# Reading a minibinder's interface with a MoaD/ThiS family protein

The surface this binder covers is a patch of strands and neighbouring loops, where leucines and aromatic rings lie beside several arginines. It belongs to a MoaD/ThiS family protein from Tissierellia, possibly a single domain of it. The 64-residue minibinder meets it mainly with two of its three helices.

Target sequence: MIKTKVRFASYLQEITGAWEEAWQISDGSNIYELIDKLIACYGKKLEDAIYGEDGEQRPGLRILLNGRDIRFLDDEKLVLSNGDIVLILPVLAGG

Starting binder: PLSEKAEQAIYFVRAYRKLLVDHEIDENPKEAMLAFIEDEKQYYKNEPEAIKVLEEFEKEVKAQ

All structures and binding outcomes here come from computation, and none from measurement. Each step applies one or more swaps to the current lead, the best binder so far, and is compared with it.

## Step 1: Q42R

What happens when a glutamine on helix 2 becomes arginine?

The swap is expected to enhance affinity, and it enters the current lead. Both side chains rest against target F72, but arginine also brings a positive charge near target R68. A favourable interaction with the aromatic ring may outweigh that repulsion.

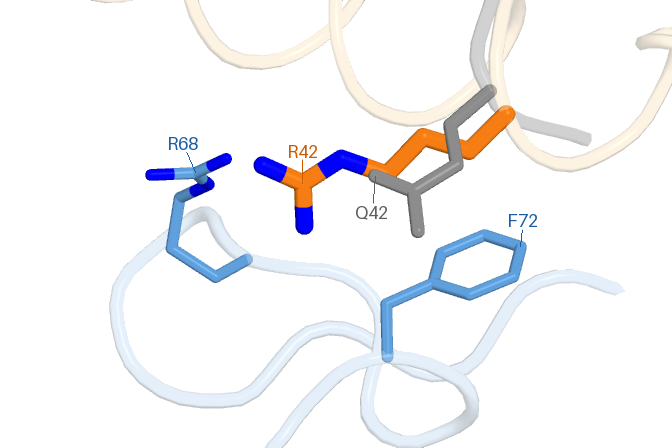
Q42R beside target R68 and F72, with the old side chain gray, the new one orange and target residues blue. The close-ups each come from a single predicted structure, whose polar contacts are dashed; the text counts only contacts that most of the models share.

## Step 2: E24G

How does the binder fare with glycine replacing a loop glutamate?

Predicted binding diminishes sharply. Neither residue holds a steady target contact. Elsewhere, binder Y11 gains a hydrogen bond to target P90's backbone, while binder Y16, L19 and A35 lose touch with target L89, W19 and R68, respectively. The effect appears indirect, perhaps through a shift in the helices.

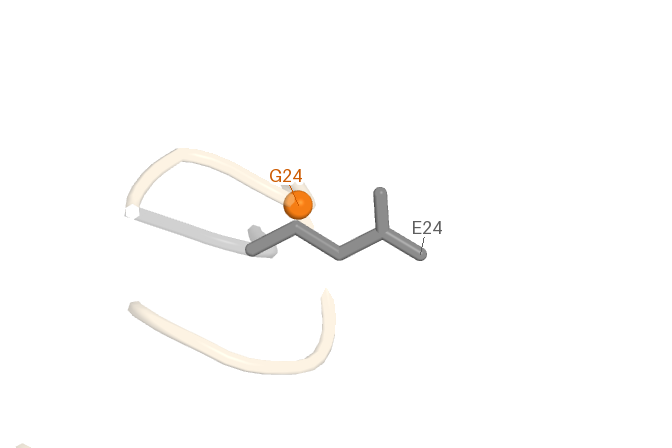
E24G, with no target residue near enough to draw.

## Step 3: R14N

What follows from putting asparagine in place of arginine on helix 1?

This step is expected to reduce affinity. Position 14 has no lasting target contact either way, though binder L19 parts from target A9. Asparagine suits helices less well than arginine, which could account for the loss.

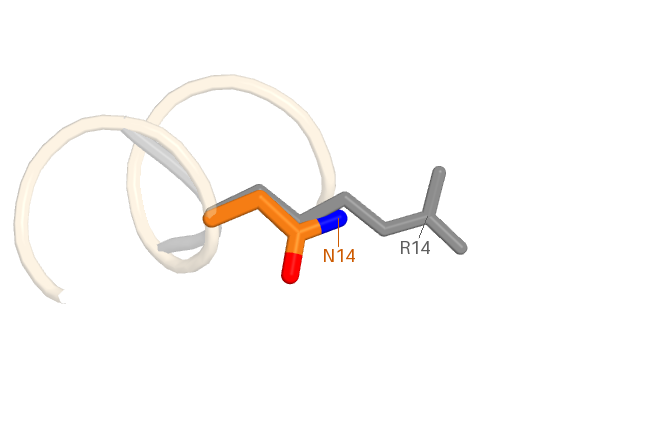
R14N, with no target residue close enough to show.

## Step 4: H23L, F36W, D39I, R42L

What do these hydrophobic side chains do across helices 1 and 2?

Binding is predicted to diminish greatly, and the binder can no longer be placed reliably. In the current lead, H23 meets target W19, F36 meets target L64 and R42 meets target F72. Binder D39 forms a salt bridge with target R68 and a hydrogen bond to target D69's backbone. Isoleucine can make neither, though no swap can be blamed alone.

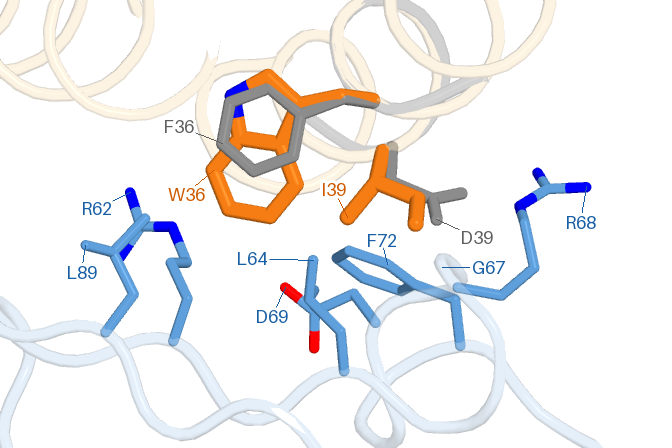
D39I and F36W laid onto the earlier design's pose, near target R62, L64, R68, D69 and F72.

## Step 5: F12M, Y16F, I25A, F36H

What comes of changing three helix aromatics and a loop isoleucine?

A large reduction in affinity is expected. Binder F12 spans target G60, L61, R62 and L89 through V91, whereas methionine keeps only R62 and L89. Binder H36 merely grazes target L64, where phenylalanine sat firmly. Binder F16 retains its leucine partners, and A25 stays on target W19 while adding a backbone hydrogen bond to target R7. Thinner hydrophobic coverage is a plausible cause.

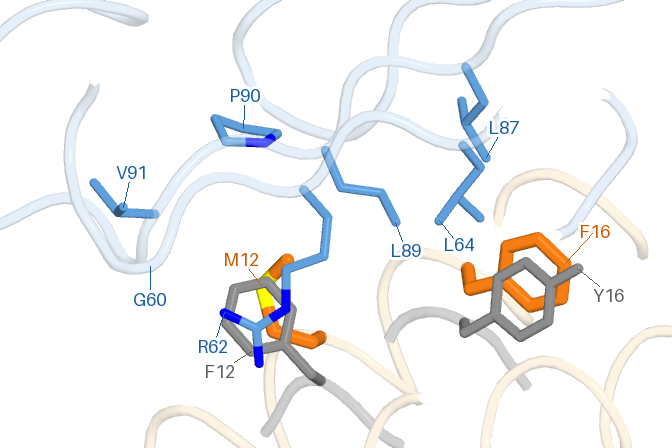
F12M and Y16F among target G60, R62, L64, L87, L89 and V91.

## Step 6: E4A, F12M, H23D, E38M

How does methionine at position 12 fare alongside these other helix swaps?

The combination is predicted to diminish binding severely. Binder M12 again covers less than the ring, D23 only brushes target W19, and M38 gives up glutamate's salt bridge to target R68. Position 4 stays out of steady contact. Both nonpolar and charged losses may contribute.

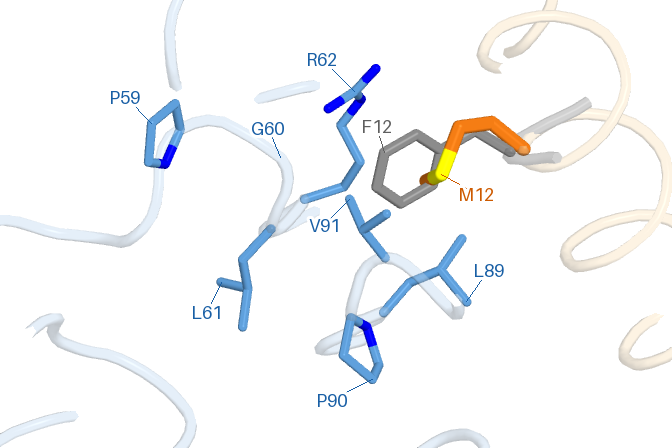
F12M beside target G60, L61, R62, L89, P90 and V91.

## Step 7: E4S, D39Y, R42K, Y44W

What if helix 2 takes tyrosine, lysine and tryptophan, and helix 1 a serine?

Expected affinity falls steeply, and no dependable arrangement of the complex emerges. Tyrosine lacks the charge that pairs binder D39 with target R68, and tryptophan lacks the hydroxyl with which binder Y44 can bond to target R62. Lysine keeps the charge of R42, the neighbour of target F72, while E4 has no steady partner to lose. Their separate effects remain unknown.

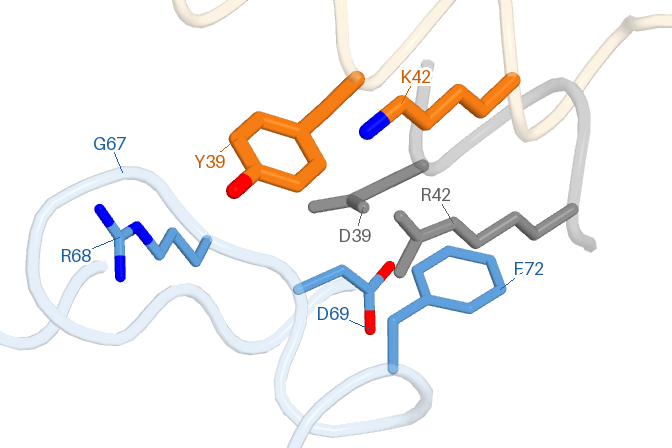
D39Y and R42K with target G67, R68, D69 and F72.

## Step 8: Y11A, H23K, E56Q

What results from these swaps on helix 1, plus a glutamine on helix 3?

Together they are predicted to boost binding, and all three join the current lead. Alanine still touches target V91, as tyrosine did, and lysine takes over histidine's place against target W19. Position 56 makes no steady contact. Binder I25 gains target R7, while F12 loses target L89 and P90. Position 11 seems not to need a ring, but the gain cannot be assigned to one swap.

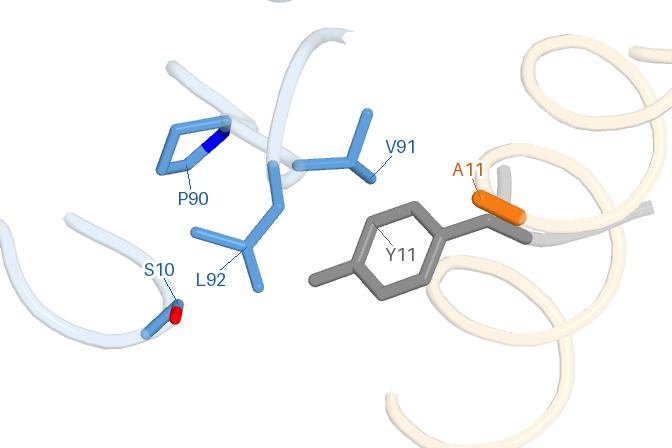
Y11A near target S10, P90, V91 and L92.

## Step 9: Q8N, Y16M, E40K, R42H

What is the effect of a charge reversal amid three other helix swaps?

This set is expected to reduce affinity drastically, leaving the binder's position uncertain. In the current lead, E40 forms a salt bridge with target R62, which lysine would probably repel despite the acidic target D69 nearby. Also replaced are Y16, lying on target L64, L87 and L89; R42, against target F72; and Q8, which skims the target. Any could contribute.

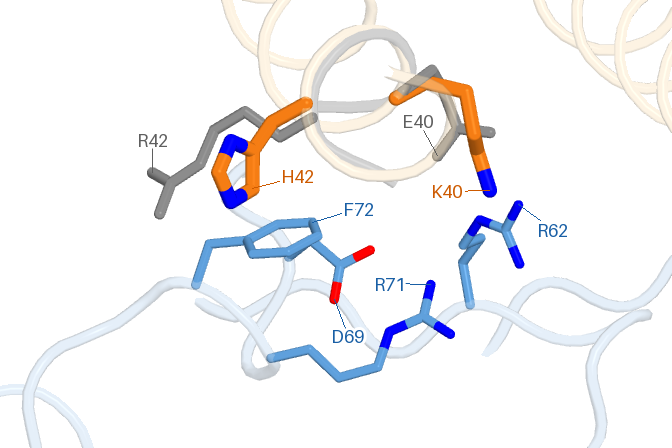
E40K and R42H laid onto the earlier design's pose, beside target R62, D69, R71 and F72.

## Step 10: E7Q, Y16F, L19A

How does helix 1 respond to losing a charge, a hydroxyl and some bulk?

Binding is predicted to diminish markedly. Binder L19 reaches target A9, W19 and L87, but alanine holds none of them. Binder F16 keeps the same leucine partners as tyrosine, position 7 stays uninvolved, and A15 picks up target L89. Losing the leucine is the most visible explanation, though the hydroxyl may also matter.

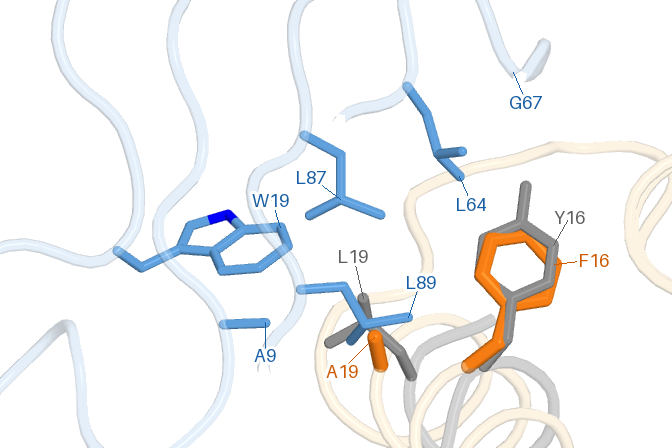
Y16F and L19A near target A9, W19, L64, L87 and L89.

## Step 11: A15L, E38I, R42G, Y43F

What happens with a larger residue on helix 1 and three less polar ones on helix 2?

The result is a major drop in expected affinity. Binder L15 settles more fully on target L89 than alanine did, but I38 forfeits the salt bridge to target R68. Binder G42 hardly reaches target F72, and F43 loses that ring while keeping target R62 and R71. Binder K23 and I25 also leave target W19, suggesting that both edges of the interface loosen.

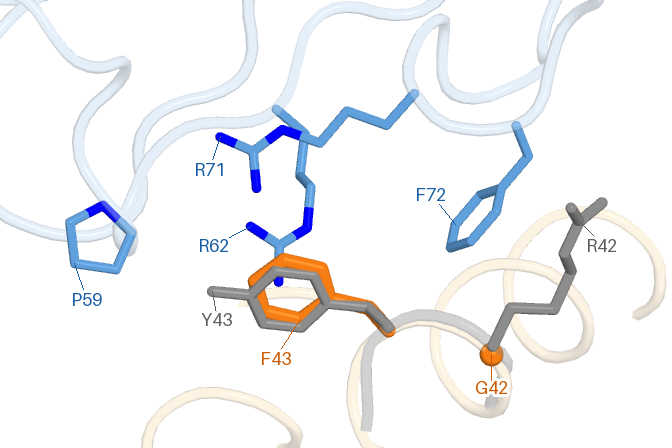
Y43F and R42G beside target P59, R62, R71 and F72.

## Step 12: S3T, R17G, D22E, E24G

What do two loop swaps achieve when combined with two on helix 1?

They are expected to enhance affinity, and the current lead adopts all four. None of these positions steadily touches the target before or after, so contacts do not explain the gain. E24G alone sharply diminished predicted binding in step 2, so its effect may depend on the surrounding sequence.

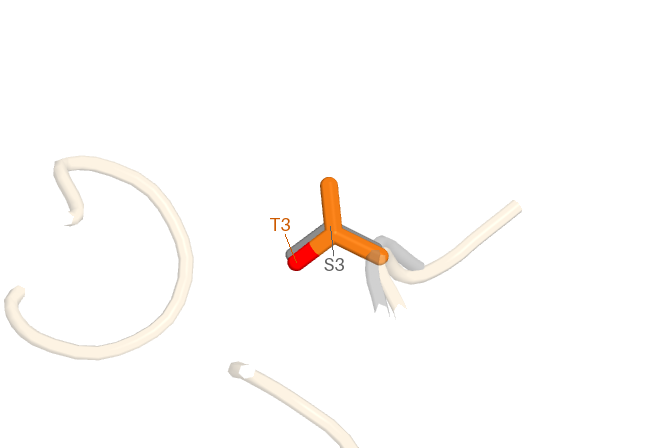
S3T, with no target residue within drawing range.

## Step 13: Q8W, F12T, E40D

What if helix 1 gains a ring at position 8 and loses one at 12, while a helix 2 acid shortens?

Predicted binding diminishes heavily, with no trustworthy placement for the binder. Threonine probably cannot cover target G60, L61, R62 and V91 as F12 does. Aspartate may fall short of E40's salt bridge to target R62, and tryptophan could crowd the loop that Q8 only skims. These explanations cannot be separated.

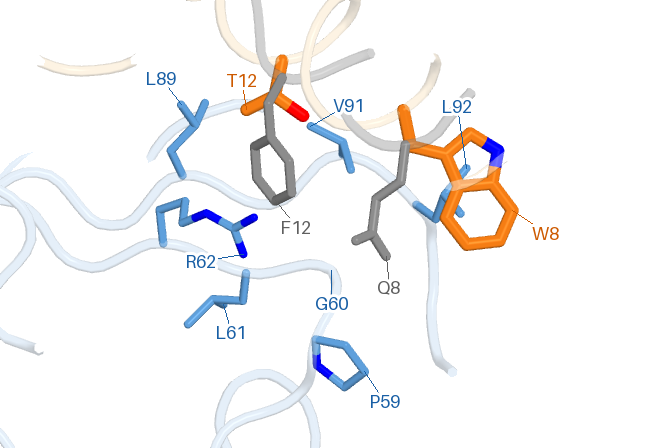
F12T and Q8W laid onto the earlier design's pose, near target P59, G60, L61, R62 and V91.

## Step 14: K52A

How does alanine compare with lysine on helix 3?

Affinity is expected to stay about the same, so the current lead is kept. Neither residue steadily contacts the target, which fits the lack of change.

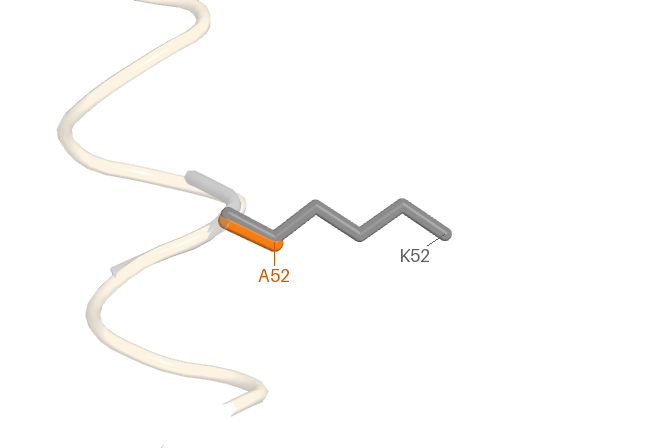
K52A, with no target residue near enough to appear.

## Step 15: F12Y

What does adding a hydroxyl to this helix 1 ring do?

It is predicted to diminish binding. Tyrosine hydrogen-bonds to the backbone of target G60 and L92 and touches L89, but gives up L61 and V91. Binder I25 and Y43 also gain hydrogen bonds, while A11, Y16 and E40 lose close contact with target V91, L89 and R62, respectively. The new bonds apparently do not repay the disturbed fit.

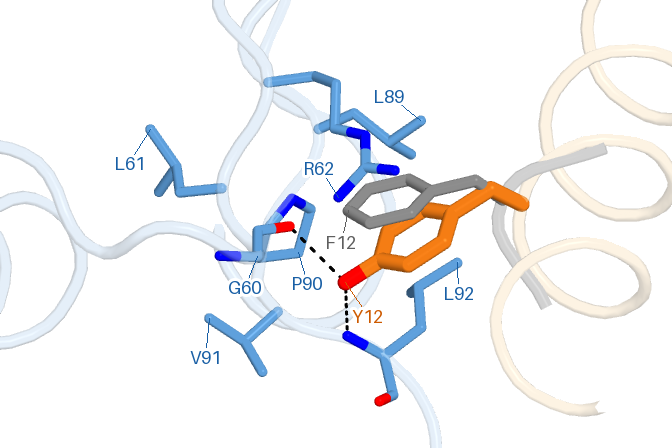
F12Y among target G60, L61, R62, L89, V91 and L92.

## Step 16: E7R, E31K, E49Q

What comes of replacing one glutamate on each helix?

Predicted binding is essentially unchanged, and the current lead stands. None of these positions has a steady target partner in either version, which may be why the shift toward positive charge is tolerated.

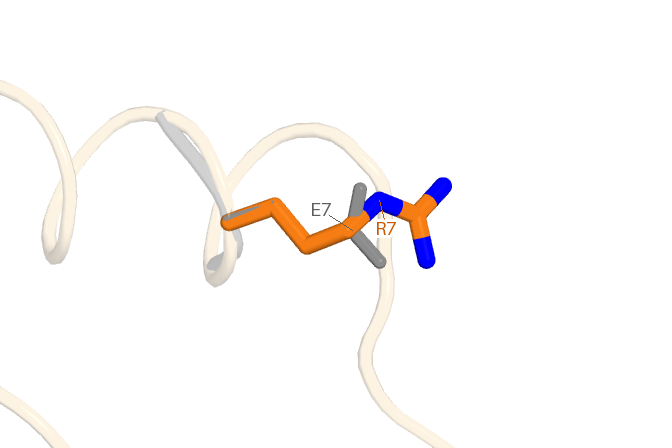
E7R, with no target residue close enough to include.

## What this target wants

The best design is the one from step 12, carrying S3T, Y11A, R17G, D22E, H23K, E24G, Q42R and E56Q. Its interface is modelled with confidence, and its expected affinity is far above that of the start.

Final binder: PLTEKAEQAIAFVRAYGKLLVEKGIDENPKEAMLAFIEDEKRYYKNEPEAIKVLEQFEKEVKAQ

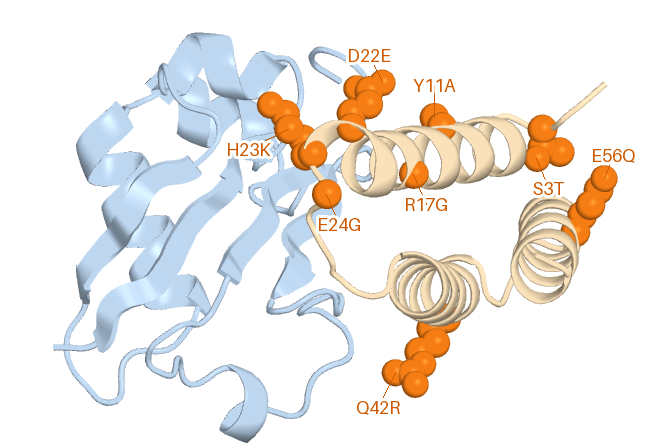
The final complex, with the target pale blue, the binder pale orange and side chains that differ from the start as orange spheres.

The predictions favor a well-fitted hydrophobic centre. Binder F12 covers target G60 through R62 and V91, and phenylalanine outperforms tyrosine there. Binder Y16 and F36 lie across the target's strand leucines, while L19, K23 and I25 gather around target W19. Alanine suffices at binder position 11.

On helix 2, they favor acids facing arginines: binder E38 and D39 with target R68, and E40 with target R62. Binder Y44 adds a hydrogen bond to R62, Y43 lies against target R62, R71 and F72, and arginine is preferred to glutamine at position 42, beside F72.

The predictions argue against shrinking the central hydrophobic residues or removing those acids, although that evidence comes from combined swaps. They also advise against trading a close fit for extra hydrogen bonds, or assuming that positions without target contacts, such as binder 14 and 24, are free to change.